A surface made mostly of loops, with charged side chains scattered among greasy ones, poses a chemical problem: a binder must cover the nonpolar patches without stripping water from polar groups it cannot pair. Our target, the peptide methionine sulfoxide reductase MsrB, offers such a surface, and our binder is a nanobody. Nothing here is measured; structures and outcomes alike are computed.

The target: MGGEKVVKTEAEWRAQLTPEQYRVTREHGTERACTGAYWNTKDNGVYVCVCCDQPLFDSLSKFDSGTGWPSFAEPVADEHVSTRTDRSHFMVRTEILCSRCDAHLGHVFPDGPPPHGLRYCLNSVALKLVPRSEPGQKK

The starting nanobody: QVQLVESGGGLVQAGGSLRLSCAASGFAVSSVASYWYRQAPGKEREWVAAITSKTGITEYADSVKGRFTISRDNAKNTVYLQMNSLKPEDTAVYYCYVLLHDDYWGQGTQVTVSA

The two are predicted to dock like this:
């Protein structure tokens, strides 16, 4: 059990990531609404962490929230994301991170669709869409 | 210990039906999205169907849409693939697949559809 953590230095992450990917995933930034690659796409596949490729969300749970950010009703598995209380910007929100590399992904809100009522509101720049013809590590 | 065991494959005539089962152990099928893939001889493995872990929303490859149905029974910890109106081109080894900490594949079950 237990996932293998991916830990890198700031220099290693900066060498791997674009400046915007780094700002969002490593510095807890937020992309502007309606500017990310995935806020309105309907392409099929699994969204993986841009930093470490851990599968995070399936397009099947993606829905149009009207917010300008990609929104999902659930992760592919609960243990692939972790949560943390975020008290920034004079708000209390629940931050969502990649459980493998701690990349900041976005936040989860209780105003999502039934039956569970959750909306995972994420930054496109933190995600990479992998088509279904290319499943994860084939054993 | 995570394990997936497929069953229900066999030989069937075109137009027939089969129901595949994927019995899971070591995790709850309600905690992770589940998938069916298939691989015909000499071809790449291809996605067939998916079901989300919590909401139970389903999706299908175009080649099987309207004929196949993925479902699950959380009490039996089992994922199913109901295959109706089978065609010879559905002949393949069918695998269930989940993506937990690692990729987990079942051993596969052979489906052969005769003309």
């Amino acid at each position: 059990m237990g996932g293998e953590k991916v830990v890198k230095t700031e220099a290693e992450w900066r060498a791997q990531l674009t400046p915007e990917q780094y700002r969002v995933t490593r510095e807890h930034g937020t992309e502007r609404a309606c500017t990310g690659a995935y806020w309105n796409t309907k392409d099929n596949g699994v969204y993986v962490c841009v930093c470490c490729d851990q599968p995070l969300f399936d397009s099947l749970s993606k829905f149009d929230s009207g917010t300008g950010w990609p929104s999902f009703a659930e992760p592919v598995a609960d243990e692939h994301v972790s949560t943390r209380t975020d008290r920034s910007h004079f708000m209390v929100r629940t931050e969502i991170l990649c459980s493998r590399c701690d990349a900041h992904l976005g936040h989860v809100f209780p105003d999502g669709p039934p039956p569970h009522g959750l909306r995972y509101c994420l930054n496109s720049v933190a995600l990479k869409l992998v088509p279904r013809s290319e499943p994860g590590q084939k054993k | 210990q995570v394990q997936l065991v497929e069953s229900g494959g066999g030989l069937v005539q075109a137009g027939g039906s089969l129901r595949l089962s994927c019995a899971a152990s070591g995790f709850a099928v309600s905690s992770v999205a589940s998938y069916w893939y298939r691989q015909a001889p000499g071809k790449e493995r291809e996605w067939v169907a998916a079901i989300t872990s919590k909401t139970g929303i389903t999706e299908y490859a175009d080649s099987v849409k309207g004929r196949f149905t993925i479902s699950r029974d959380n009490a039996k910890n089992t994922v199913y693939l109901q295959m109706n109106s089978l065609k010879p081109e559905d002949t393949a080894v069918y695998y269930c697949y989940v993506l937990l900490h690692d990729d987990y594949w079942g051993q596969g079950t052979q489906v052969t559809v005769s003309a």

Numbering runs sequentially along each chain, not by an antibody scheme. Each mutant carries one swap in the nanobody and is compared with the template, the best design so far.

We begin in CDR2, where Thr52 rests against the target's Leu60. Does binding rise when we change Thr52 to Ile?

Prediction: No, it falls. The mutant cannot be placed on the target with confidence, so we have no contacts to read. Isoleucine may look like a natural partner for leucine, but it adds bulk and removes a hydroxyl, and either could matter.

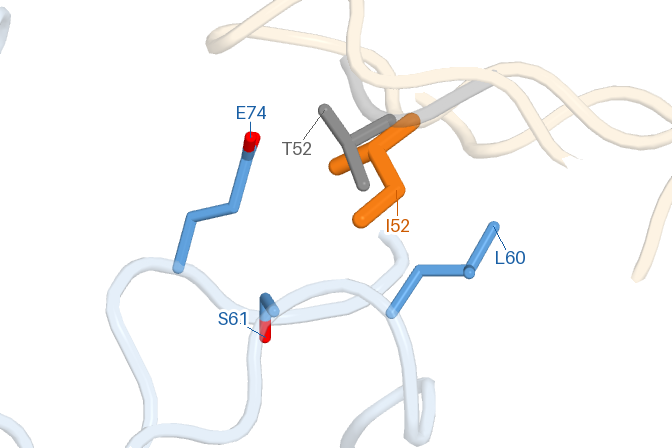
Thr52 to Ile near the target's Leu60, Ser61 and Glu74, with the old side chain gray, the new one orange and target residues blue. Only one of the repeated predictions is pictured each time, with dashes for its possible hydrogen bonds; some don't hold up in repeat predictions, and the text doesn't count them.

Ser31, in CDR1, only grazes the target's Val76, Ala77 and Asp78. Would we regret ordering Ser31 to His?

Prediction: Probably; modelled binding gets worse. No dependable arrangement of the complex emerges. Perhaps a ring is too large for this edge of the site, though serine's light contacts offer little evidence.

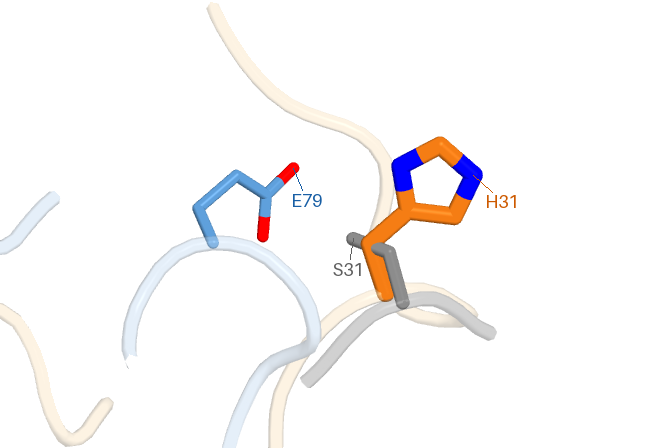
Ser31 to His, with the target's Glu79.

Return to Thr52 and its contact with the target's Leu60. What is your call on Thr52 to Ser: keep, cut, or indifferent?

Prediction: Keep; computed binding improves, and this mutant becomes the template. Ser52 hydrogen-bonds to the target's Glu74. Nearby, the binder's Ser53 gains a hydrogen bond to the backbone of Pro75 and its Ile57 meets Ser61, while its Glu59 loses a hydrogen bond to Asn44. Shedding a methyl probably lets the hydroxyl reach the carboxylate, which isoleucine could never pair with.

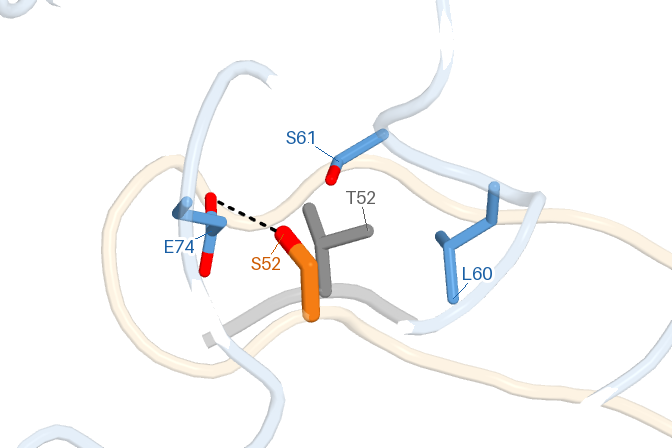
Thr52 to Ser, with the target's Leu60, Ser61 and Glu74.

Thr55, also in CDR2, hydrogen-bonds to the target's Glu74 through both side chain and backbone, and lies against Pro115 and His116. Suppose we drop Thr55 to Leu from the panel. Would we miss a better binder?

Prediction: Yes, it is expected to bind better, so we carry it forward alongside Ser52. Leu55 keeps the backbone bond and fits against the target's Ala73, Glu74, Pro115 and His116. The binder's Ala50 also meets Leu60, though its Ser53 loses a backbone bond to Glu74. Covering more nonpolar surface apparently outweighs giving up the hydroxyl.

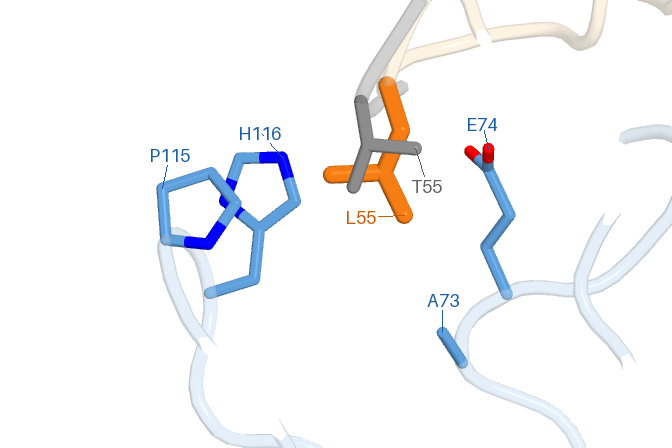
Thr55 to Leu, with the target's Ala73, Glu74, Pro115 and His116.

Leu55 now sits among those target residues. Is Leu55 to Gly expected to increase affinity?

Prediction: No, a large decrease is expected. The binder's position on the target becomes uncertain. Glycine could still offer a backbone hydrogen bond, so the likely costs are the missing side chain and a floppier loop.

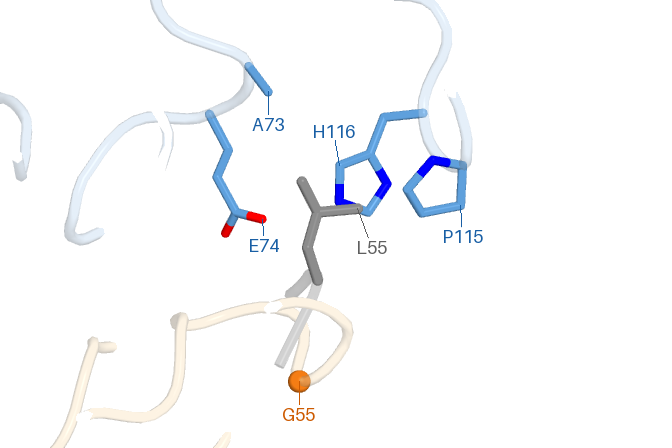
Leu55 to Gly, with the target's Ala73, Glu74, Pro115 and His116.

Ser53, in CDR2, hydrogen-bonds to the target's Glu74 and the backbone of Pro75. Imagine a binder that differs from the template only by Ser53 to Tyr. How would its affinity compare?

Prediction: Far lower in the model. Yet Tyr53 lies along the target from Glu74 to Asp78, hydrogen-bonding to Asp78 and, through its own backbone, to Glu74. Serine's bonds are gone, however, and the binder's Lys54 and Leu55 lose packing against Asp78 and Ala73 respectively. The ring may push its neighbors out of place: touching more need not mean fitting better.

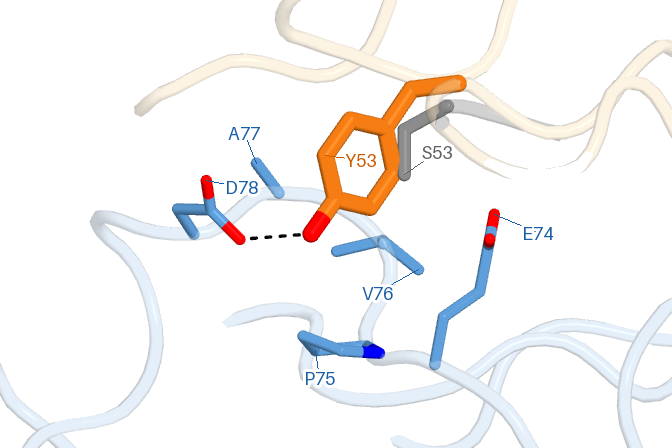
Ser53 to Tyr, with the target's Glu74, Pro75, Val76, Ala77 and Asp78.

Take the same serine, with its bonds to the target's Glu74 and Pro75. Does binding rise after Ser53 to Gly?

Prediction: No, it falls. Gly53 hardly reaches Glu74, and the binder's Leu99 slips off the target's Val46. Together with the tyrosine mutant, this suggests that the position needs a hydroxyl held close to the backbone.

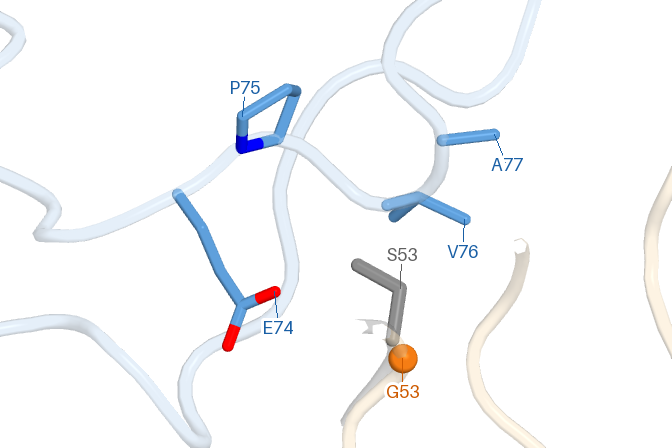
Ser53 to Gly, with the target's Glu74, Pro75, Val76 and Ala77.

Tyr35, in CDR1, hydrogen-bonds to the target's Asp58. Is Tyr35 to Gly an order we would regret?

Prediction: Probably; computed binding worsens. Gly35 makes no lasting contact. The binder's Ala33, Trp47 and His101 pick up the target's Val76, Asn44 and Arg100 respectively, while its Leu99 leaves Pro55. The interface seems to shift around the hole without making up for the ring and its hydrogen bond.

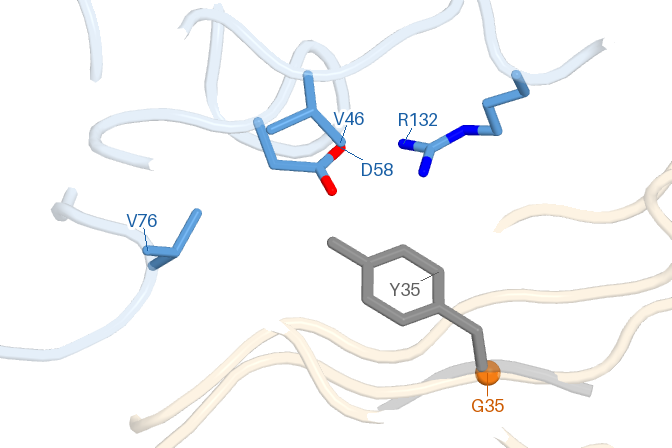
Tyr35 to Gly, with the target's Val46, Asp58, Val76 and Arg132.

Ile57, in CDR2, leans on the target's Leu60 and Ser61. Keep, cut, or indifferent on Ile57 to Tyr?

Prediction: Indifferent; modelled binding is flat, and the template stands. Tyr57 holds both contacts and adds the target's Ala73. There seems to be room for a ring, but little reward for it.

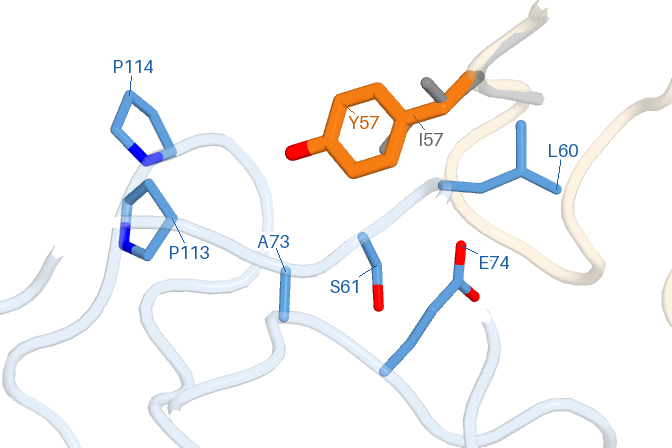
Ile57 to Tyr, with the target's Leu60, Ser61, Ala73, Glu74, Pro113 and Pro114.

Ile51, in CDR2, only brushes the target's Leu60. If we leave Ile51 to Met off the panel, do we miss a better binder?

Prediction: No, it should bind about the same, so Ile51 stays. Met51 is just as distant, and a new hydrogen bond from the binder's His101 to the target's Gln54 brings no evident gain. This side chain probably serves the nanobody's fold more than the interface.

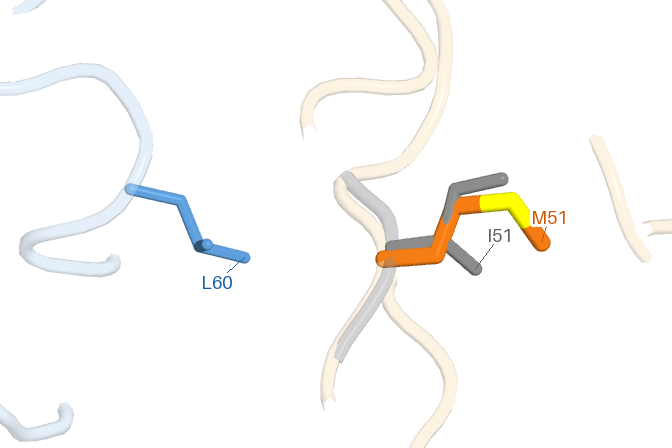
Ile51 to Met, with the target's Leu60.

Consider again Leu55, nestled against the target's Ala73, Glu74, Pro115 and His116. Should we expect Leu55 to Arg to increase affinity?

Prediction: No, expect a large decrease. The model finds no convincing way to seat this mutant. A nearby glutamate makes a positive charge tempting, but threonine, leucine, glycine and arginine together suggest a spot that rewards moderate nonpolar bulk.

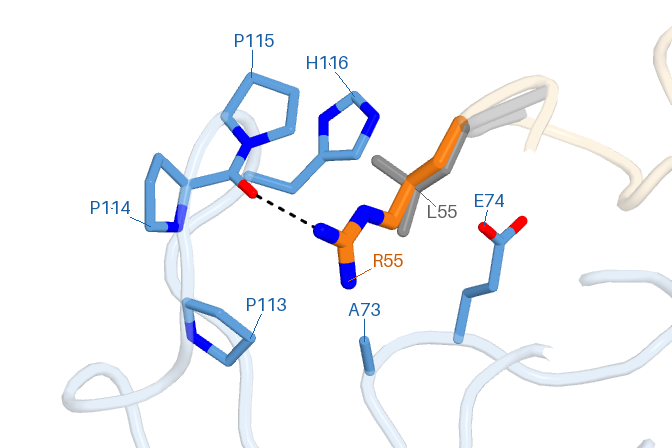
Leu55 to Arg, with the target's Ala73, Glu74, Pro113, Pro114, Pro115 and His116.

Ser31 still skims the target's Val76, Ala77 and Asp78. Picture the template with only Ser31 to Met. How does its affinity compare?

Prediction: Lower than the template's. Met31 skims the same residues, so the contacts do not explain the loss. Since histidine also fares worse, a small residue may simply suit this loop.

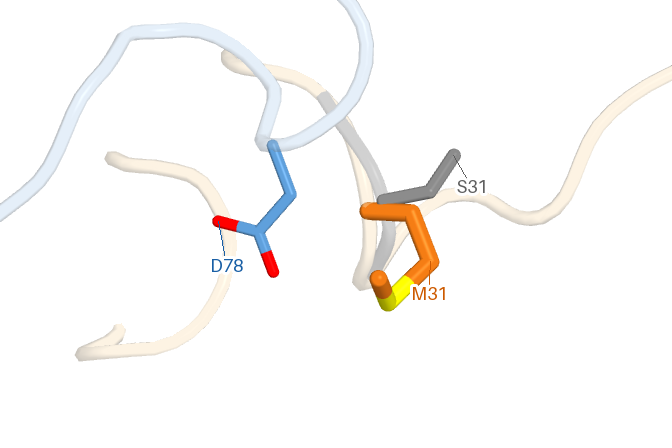
Ser31 to Met, with the target's Asp78.

Glu59, in CDR2, forms a salt bridge with the target's Arg132. Does binding rise after Glu59 to Trp?

Prediction: No, it falls steeply. The complex has no trustworthy geometry. The swap removes a complementary charge and inserts a large ring, and this mutant cannot tell us which matters more.

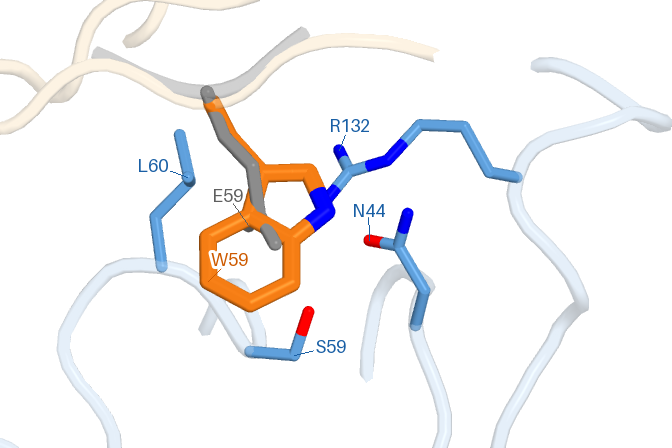
Glu59 to Trp, with the target's Asn44, Ser59, Leu60 and Arg132.

Gly56, in CDR2, makes only glancing contact with the target's Glu74. Would we regret ordering Gly56 to Tyr?

Prediction: Not really; computed binding is about unchanged, and we keep the template. Tyr56 finds no stable partner and presumably faces solvent. The binder's Ser52 loses a contact with Leu60, and its Ser53 the bond to Pro75, at no clear cost.

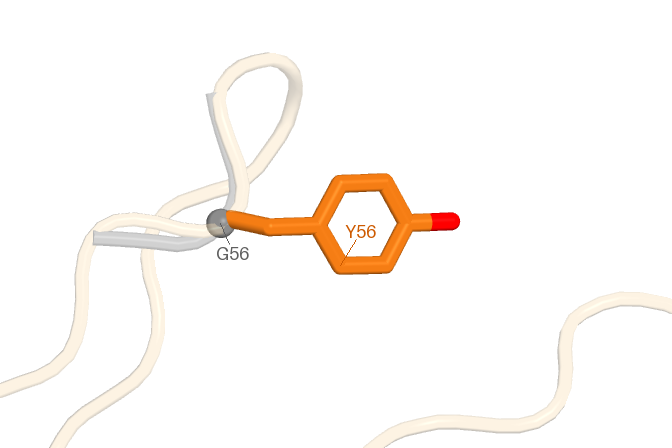
Gly56 to Tyr, with no target residue close enough to be drawn.

Leu99, in CDR3, rests on the target's Val46 and Pro55. What is the call on Leu99 to Pro: keep, cut, or indifferent?

Prediction: Keep; modelled binding improves, and this becomes the template. Pro99 gives up Val46, stays against Pro55 and gains a backbone hydrogen bond to the target's His80. Proline restricts the backbone, and may hold its own carbonyl where the histidine can reach it.

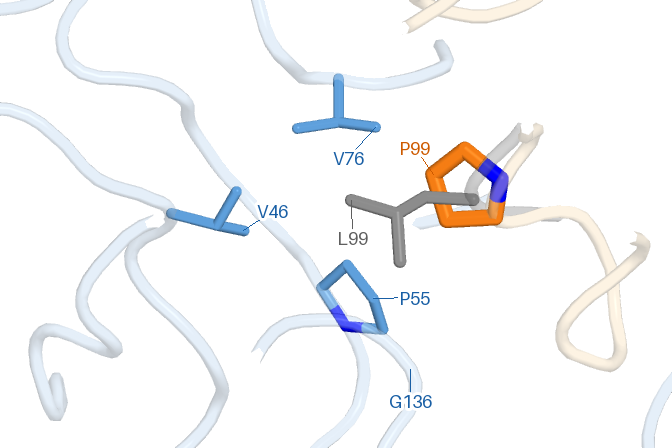
Leu99 to Pro, with the target's Val46, Pro55, Val76 and Gly136.

The best design overall combines Thr52 to Ser, Thr55 to Leu and Leu99 to Pro. It is predicted to bind far better than the starting nanobody, although confidence in its interface is only moderate.

Its sequence: QVQLVESGGGLVQAGGSLRLSCAASGFAVSSVASYWYRQAPGKEREWVAAISSKLGITEYADSVKGRFTISRDNAKNTVYLQMNSLKPEDTAVYYCYVPLHDDYWGQGTQVTVSA

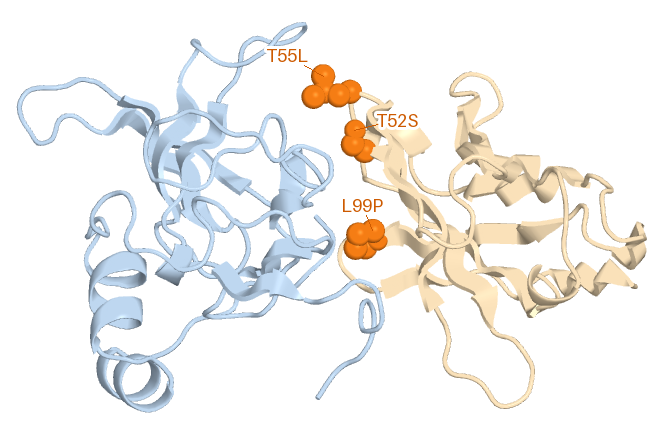
The final complex, with the target pale blue, the binder pale orange and the side chains that differ from the start as orange spheres.

So what does this target want? The predictions favor a CDR2 gathered around the target's Glu74, with small hydroxyl side chains at binder positions 52 and 53 and backbone hydrogen bonds from 54 and 55. At 55 they favor leucine, covering the target's Ala73, Pro115 and His116. Outside CDR2 they favor Tyr35 for the target's Asp58, and Pro99 for its Pro55 and His80. The binder's Lys54 pairs with Asp78 and its Ala33 bonds backbone to backbone with Val76, though neither is tested by a swap.

The predictions disfavor larger residues at 31, isoleucine at 52, tyrosine at 53, arginine at 55, and glycine at 35, 53 or 55. They also favor glutamate over tryptophan at 59, even though the final model shows Glu59 against the target's Leu60 without the Arg132 salt bridge. Positions 51, 56 and 57 tolerate the swaps tried, with no predicted gain.